# A nanobody against the strands of a MaoC-like domain

The surface covered by this nanobody is a patch of strands and neighbouring loops on a bacterial MaoC-like domain-containing protein. It mixes nonpolar side chains with glycines and a few charged groups. All structures and binding effects described here come from computation, not from laboratory measurement.

Target sequence: MKVGQRLPDLVRTVTLTDMVAYGGATWDSHRLHYDPSFAVSAGMERPVVDGQMLGALFGEQLTRCLEKGQWISRLFFRNTAPTYANETVVCEAEVIGVDDGLTVIRLRASVGNRLVVAAAGAELSTTAM

Starting nanobody: QVQLQESGGGLVQPGGSLRLSCAASGTISNIEYLGWYRQAPGKERELVASINKRGKAFYAESVEGRFTISRDNVKNTLYLQMNSLKPEDTAMYYCRDAFSPSWGQGTQVTVSS

Numbering runs sequentially along each chain and follows no antibody scheme. In the starting model, the binder's Y33 (CDR1), L47 (framework) and F99 (CDR3) gather around target I96, while CDR2 lies along the target from I96 to D99. Each trial mutates the working design, the best so far, and is compared with it.

## Trial 1: Y33L, K56R, F99W

Binder Y33 rests on target I96 and V104, and K56 in CDR2 forms a salt bridge with target D99. Binder F99 lies against the target's F76, I96, R106 and A119 to G121.

The variant shows a large loss of predicted affinity and is dropped. No reliable bound arrangement emerges. Removing one ring while enlarging another may spoil the fit, but the mutations cannot be judged separately.

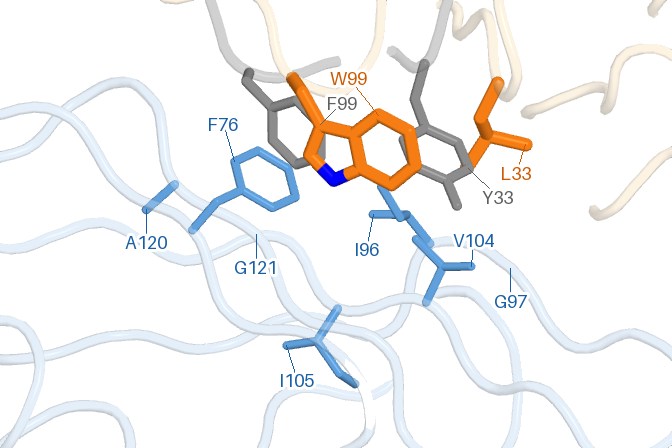
F99W and Y33L near target F76, I96 and V104, with old side chains in gray, new ones in orange and target residues in blue. The close-ups each come from a single predicted structure, whose polar contacts are dashed; the description keeps to bonds found in a majority of the models.

## Trial 2: Y33F, F58D, Y59L

Alongside the mutation at Y33, two fall in CDR2, where F58 covers target G97, V98, D99 and V104, and Y59 grazes target V3.

Together they leave predicted binding about unchanged, and the working design stays. Binder F33 keeps the tyrosine's contacts, D58 touches only target V3, and L59 makes no lasting contact. Binder F99 loses target A119, but K56 gains a hydrogen bond to the backbone of target V98, which may offset some of the lost packing.

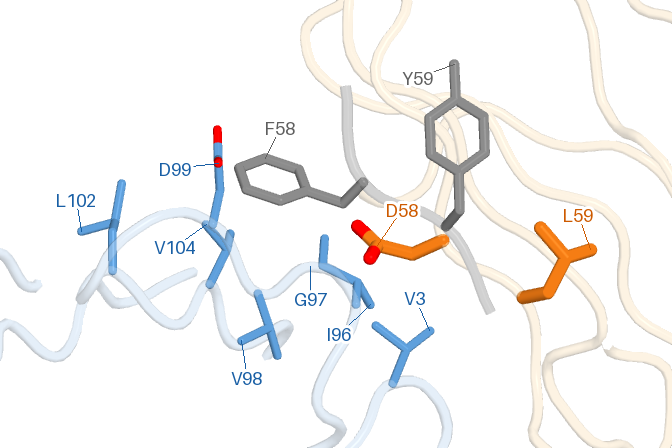
F58D and Y59L beside target V3 and the I96 to D99 strand.

## Trial 3: Y33K, K56H, F99Y

These mutations replace the binder's ring over target I96 and V104, its lysine paired with target D99, and its ring beside target F76.

Predicted binding is sharply down, and the variant is discarded. The model finds no convincing complex. Plausibly, lysine brings a charge onto nonpolar surface while histidine, mostly neutral, is a poor salt-bridge partner.

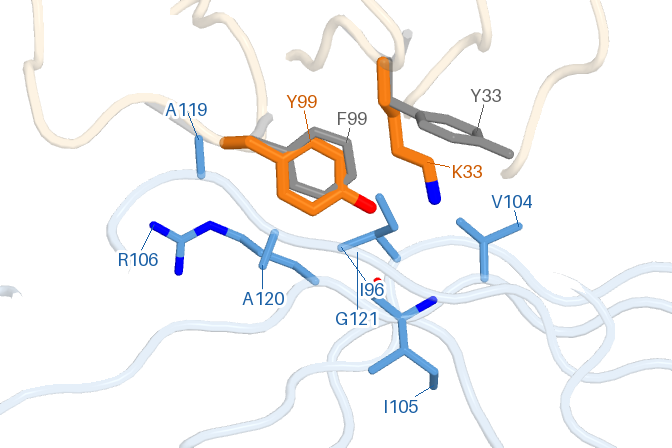
F99Y and Y33K near target I96, V104 and R106, with the variant overlaid on the earlier design's position.

## Trial 4: F58Y, S100G

Binder F58 lies over target G97 to D99 and V104, whereas S100 in CDR3 has no persistent partner.

The variant behaves as an improved binder in the prediction and becomes the working design. Y58 sits against target V3, G97 and V98, and G100 just brushes target R106. The added hydroxyl may suit a partly exposed site, or glycine may let CDR3 settle; neither can be credited alone.

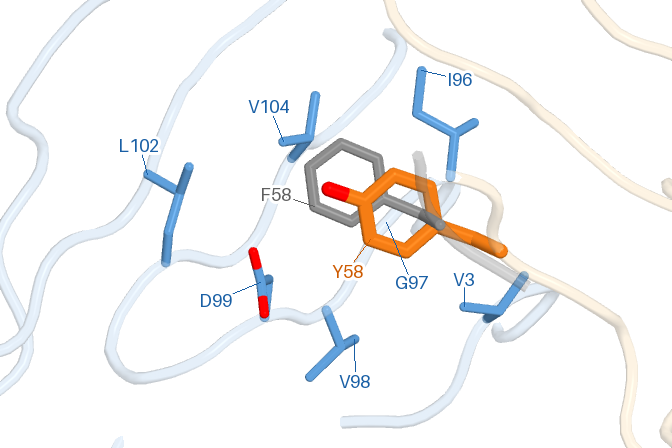
F58Y beside target V3, G97, V98 and D99.

## Trial 5: S50I, Y59S

Binder S50, in CDR2, hydrogen-bonds to the backbone of target I96, and Y59 only skims target V3.

With these mutations, the nanobody is expected to bind far less avidly, so neither is kept. No trustworthy complex is obtained. Isoleucine is bulkier than serine and has no hydroxyl, making it the likelier cause, although Y59S may contribute.

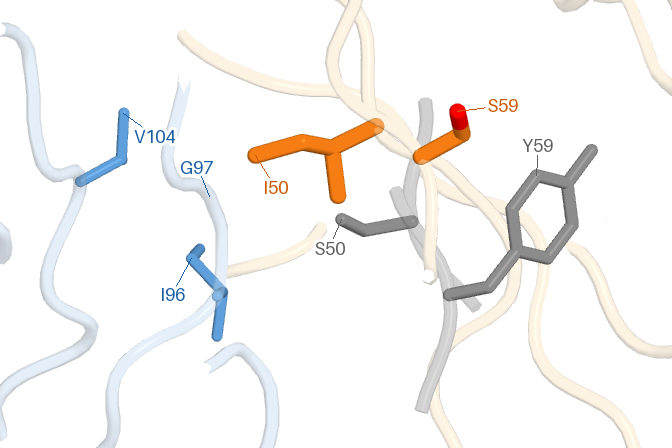
S50I and Y59S, with target I96, G97 and V104.

## Trial 6: A98L

Binder A98, in CDR3, meets the target through a backbone hydrogen bond to R106.

The mutation gives a gain in predicted affinity and joins the working design. L98 preserves that bond and also reaches target I96. The longer side chain probably buries more nonpolar surface without displacing the loop.

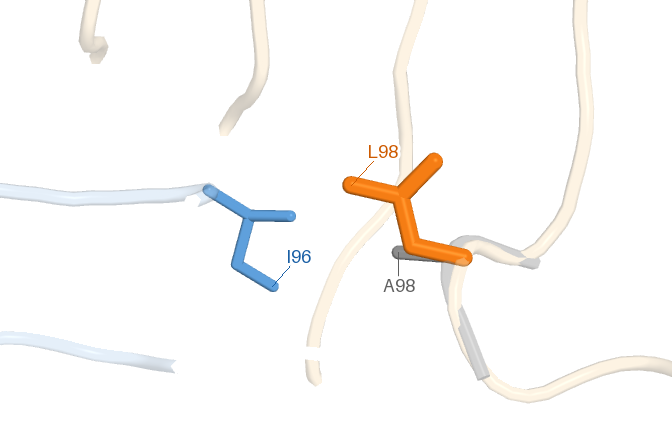
A98L next to target I96.

## Trial 7: Y33I

The ring of binder Y33 spans target I96 and V104.

Y33I greatly weakens predicted binding and is set aside. I33 retains target I96 but not V104, while binder L47 loses target G4 and binder F99 loses target A119. A short, branched side chain seems unable to replace the broad ring, and the interface loosens around it.

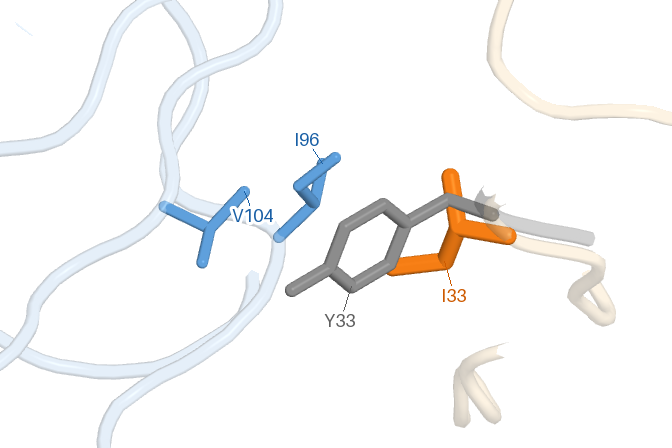
Y33I with target I96 and V104.

## Trial 8: Y33W

The same binder tyrosine, resting on target I96 and V104, now becomes tryptophan.

Computed binding is up, and the mutation is carried forward. W33 holds both contacts and extends over target G97. Glycine leaves the strand's backbone uncovered, which probably gives the larger ring a flat place to lie.

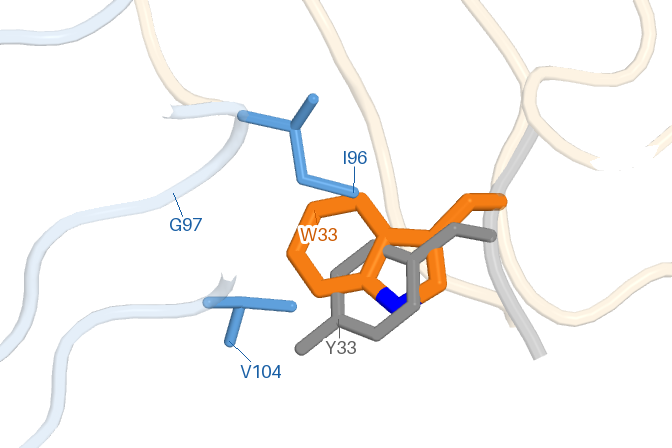
Y33W over target I96, G97 and V104.

## Trial 9: S50D, Y58L, Y59G

In CDR2, S50 bonds to the backbone of target I96, Y58 covers target G97 and V98, and Y59 lightly touches target V3.

The variant is modelled as a severely compromised binder and is dropped. It has no dependable placement on the target. Aspartate normally cannot donate a hydrogen bond as serine does, and losing both tyrosines may also unsettle CDR2.

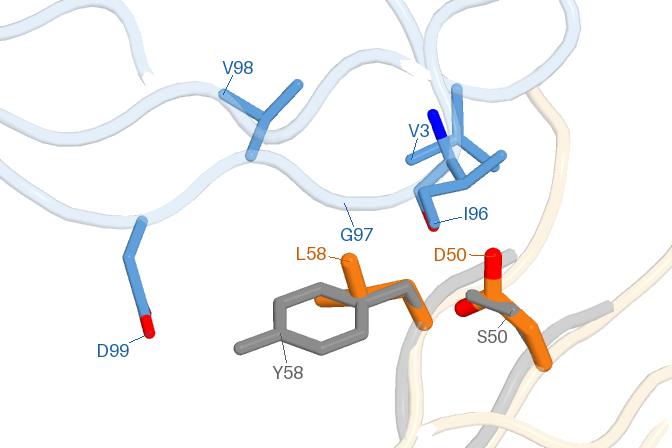
Y58L and S50D near target V3 and I96 to D99, with the variant superimposed on the earlier design's position.

## Trial 10: R54G

Binder R54 sits in CDR2 without a stable target contact.

With R54G, the nanobody is expected to bind much as before, and the working design keeps its arginine. Glycine makes no lasting contact either, suggesting that this side chain matters little to recognition.

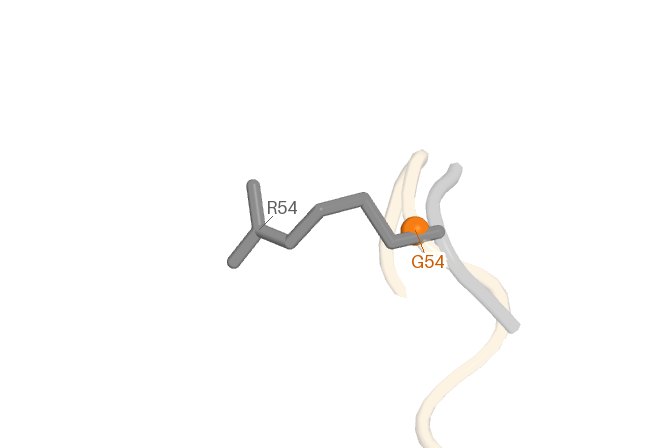
R54G, with no target residue near enough to be drawn.

## Trial 11: F99L

Binder F99 nestles among target F76, I96, R106, A120 and G121.

The result is a loss of predicted affinity, so phenylalanine stays. L99 touches only target F76. Leucine is nonpolar too, but it apparently lacks the breadth to fill this site.

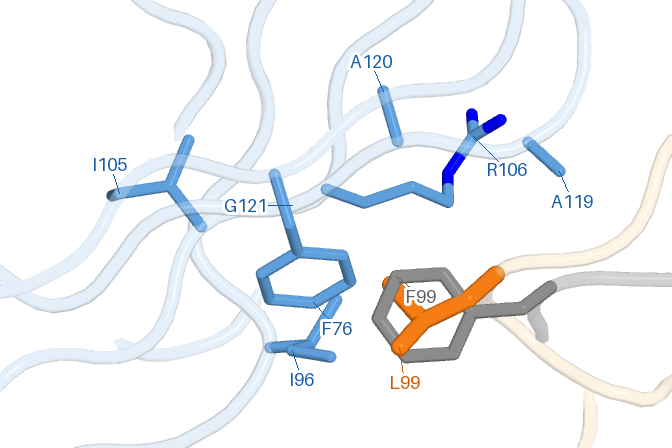
F99L among target F76, I96, R106, A120 and G121.

## Trial 12: L98F

Binder L98 leans on target I96, and its backbone hydrogen-bonds to target R106.

L98F weakens computed binding and is not adopted. F98 lies against target I96 and R106, and binder L47 gains target V3, but the backbone hydrogen bond disappears. Accommodating the ring may shift the loop in a way that alanine and leucine do not.

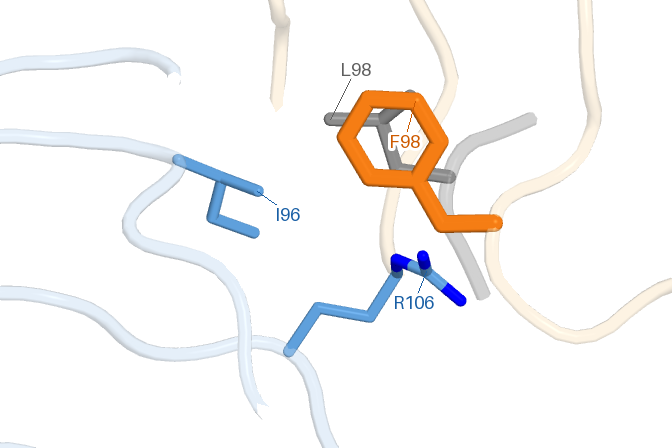
L98F beside target I96 and R106.

## Trial 13: S50K, R96Y, L98S

Binder S50 and L98 both engage target I96, and the backbone of L98 bonds to target R106. Binder R96, in CDR3, sits near that same arginine, positive charge beside positive charge.

Predicted binding falls steeply, and the working design stands. No credible complex forms in the model. Any relief of repulsion is probably outweighed by crowding at position 50 and lost packing at 98, so the effect of R96Y itself remains unknown.

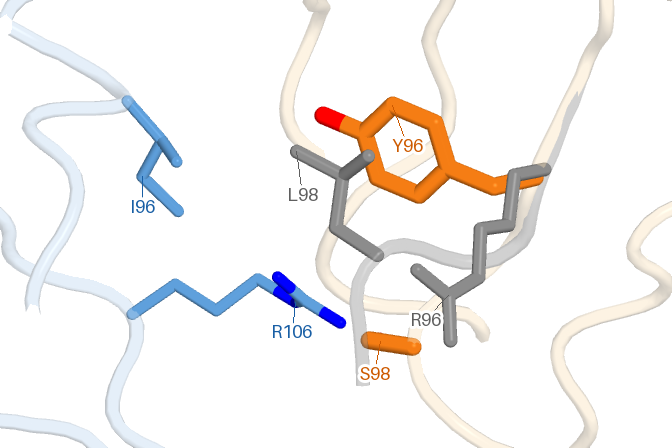
L98S and R96Y near target I96 and R106, with the variant laid over the earlier design's position.

## Trial 14: W33F, Y58F

Binder W33 covers target I96, G97 and V104, while Y58 lies on target G97 and V98.

The variant is predicted to be a poorer binder and is discarded. F33 no longer reaches target G97, binder F99 loses target I96, and binder E44 loses a salt bridge with target R6. Binder F58 and K56 now press against target D99, and L47 against target V3, apparently without compensating. The smaller ring at 33 is a reasonable suspect, though the missing hydroxyl at 58 may also matter.

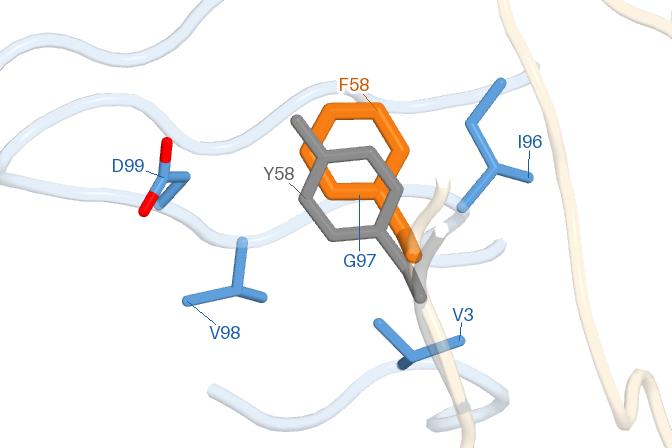
Y58F beside target V3, G97, V98 and D99.

## Trial 15: A57G, F99Y, P101T

Binder F99 occupies the site lined by target F76, I96, R106, A120 and G121. Neither A57 in CDR2 nor P101 in CDR3 holds a steady contact at this stage.

With these mutations, the nanobody is expected to bind more avidly, and all three enter the working design. Y99 keeps the phenylalanine's contacts and T101 meets target L115. G57 still has no partner, and binder E44 loses its salt bridge with target R6. The new packing or freer loops could explain the gain. Tyrosine evidently fits at 99, which points to its companion mutations as the trouble in trial 3.

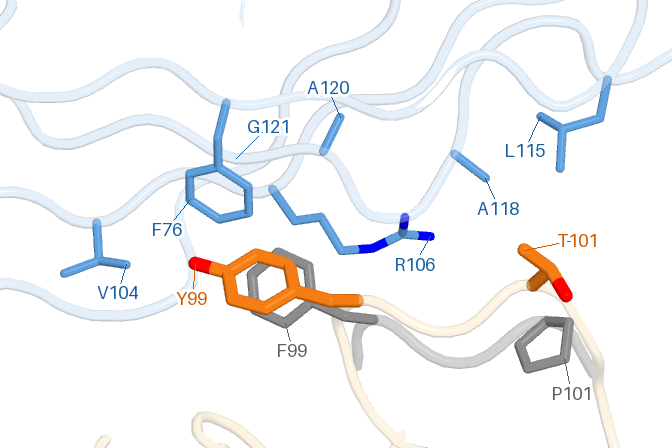
F99Y and P101T near target F76, R106, L115, A120 and G121.

## Trial 16: Y58K

Binder Y58 now lies along target G97, V98 and D99 and hydrogen-bonds to D99.

Y58K lowers predicted affinity, so tyrosine is retained. K58 touches target G97 and D99, forms a salt bridge with D99 and hydrogen-bonds to the backbone of V98. Binder E44 also regains its bridge to target R6. These contacts do not explain the loss, though exposed ion pairs often yield little once the cost of shedding water is paid.

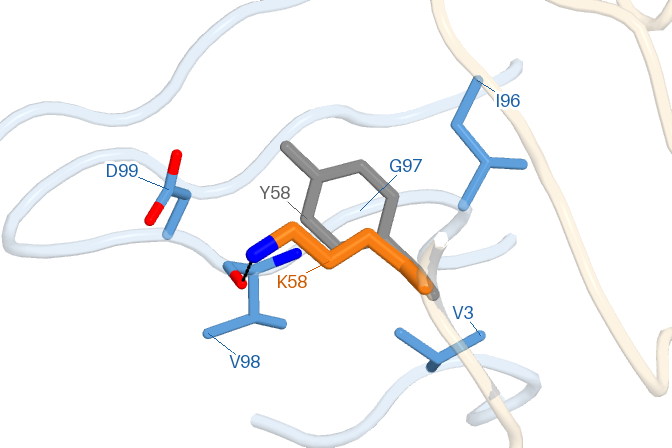
Y58K beside target G97, V98 and D99.

## The resulting design

The best design is that of trial 15, carrying Y33W, A57G, F58Y, A98L, F99Y, S100G and P101T. It is predicted to bind far better than the starting nanobody, and its interface is modelled with confidence.

Final sequence: QVQLQESGGGLVQPGGSLRLSCAASGTISNIEWLGWYRQAPGKERELVASINKRGKGYYAESVEGRFTISRDNVKNTLYLQMNSLKPEDTAMYYCRDLYGTSWGQGTQVTVSS

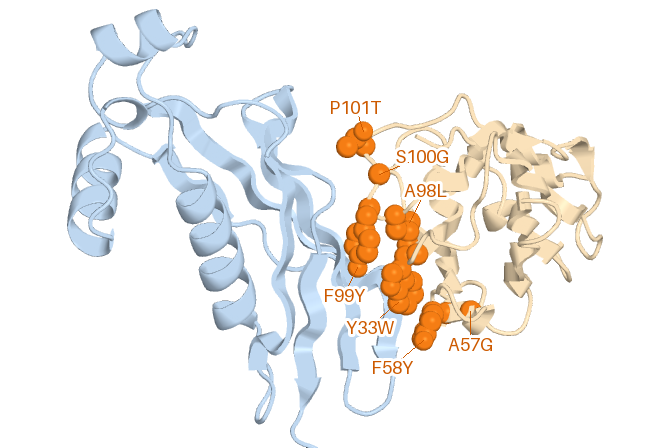
The whole final complex, with the target in pale blue, the binder in pale orange and side chains that differ from the start as orange spheres.

## What this target wants from a binder

The predictions favor nonpolar packing around target I96. Binder position 33 needs a broad aromatic ring, best of those tried being tryptophan, across target I96, G97 and V104. Position 99 suits phenylalanine or tyrosine between target F76, R106 and G121. Position 98 prefers leucine, which reaches target I96 without the loss of a backbone bond seen with phenylalanine.

Polar contacts surround this core. The models favor keeping binder S50 against the backbone of target I96, although its replacements were tried only in combination, and both K56 and Y58 beside target D99. In the final model, the framework adds Y37 and L47 against target E94 and a salt bridge from E61 to target K2, while T101 rests on target L115.

The predictions argue against aliphatic residues at 33 or 99, a ring at 98, bulk or charge at 50, and trading the tyrosine at 58 for lysine to gain a salt bridge.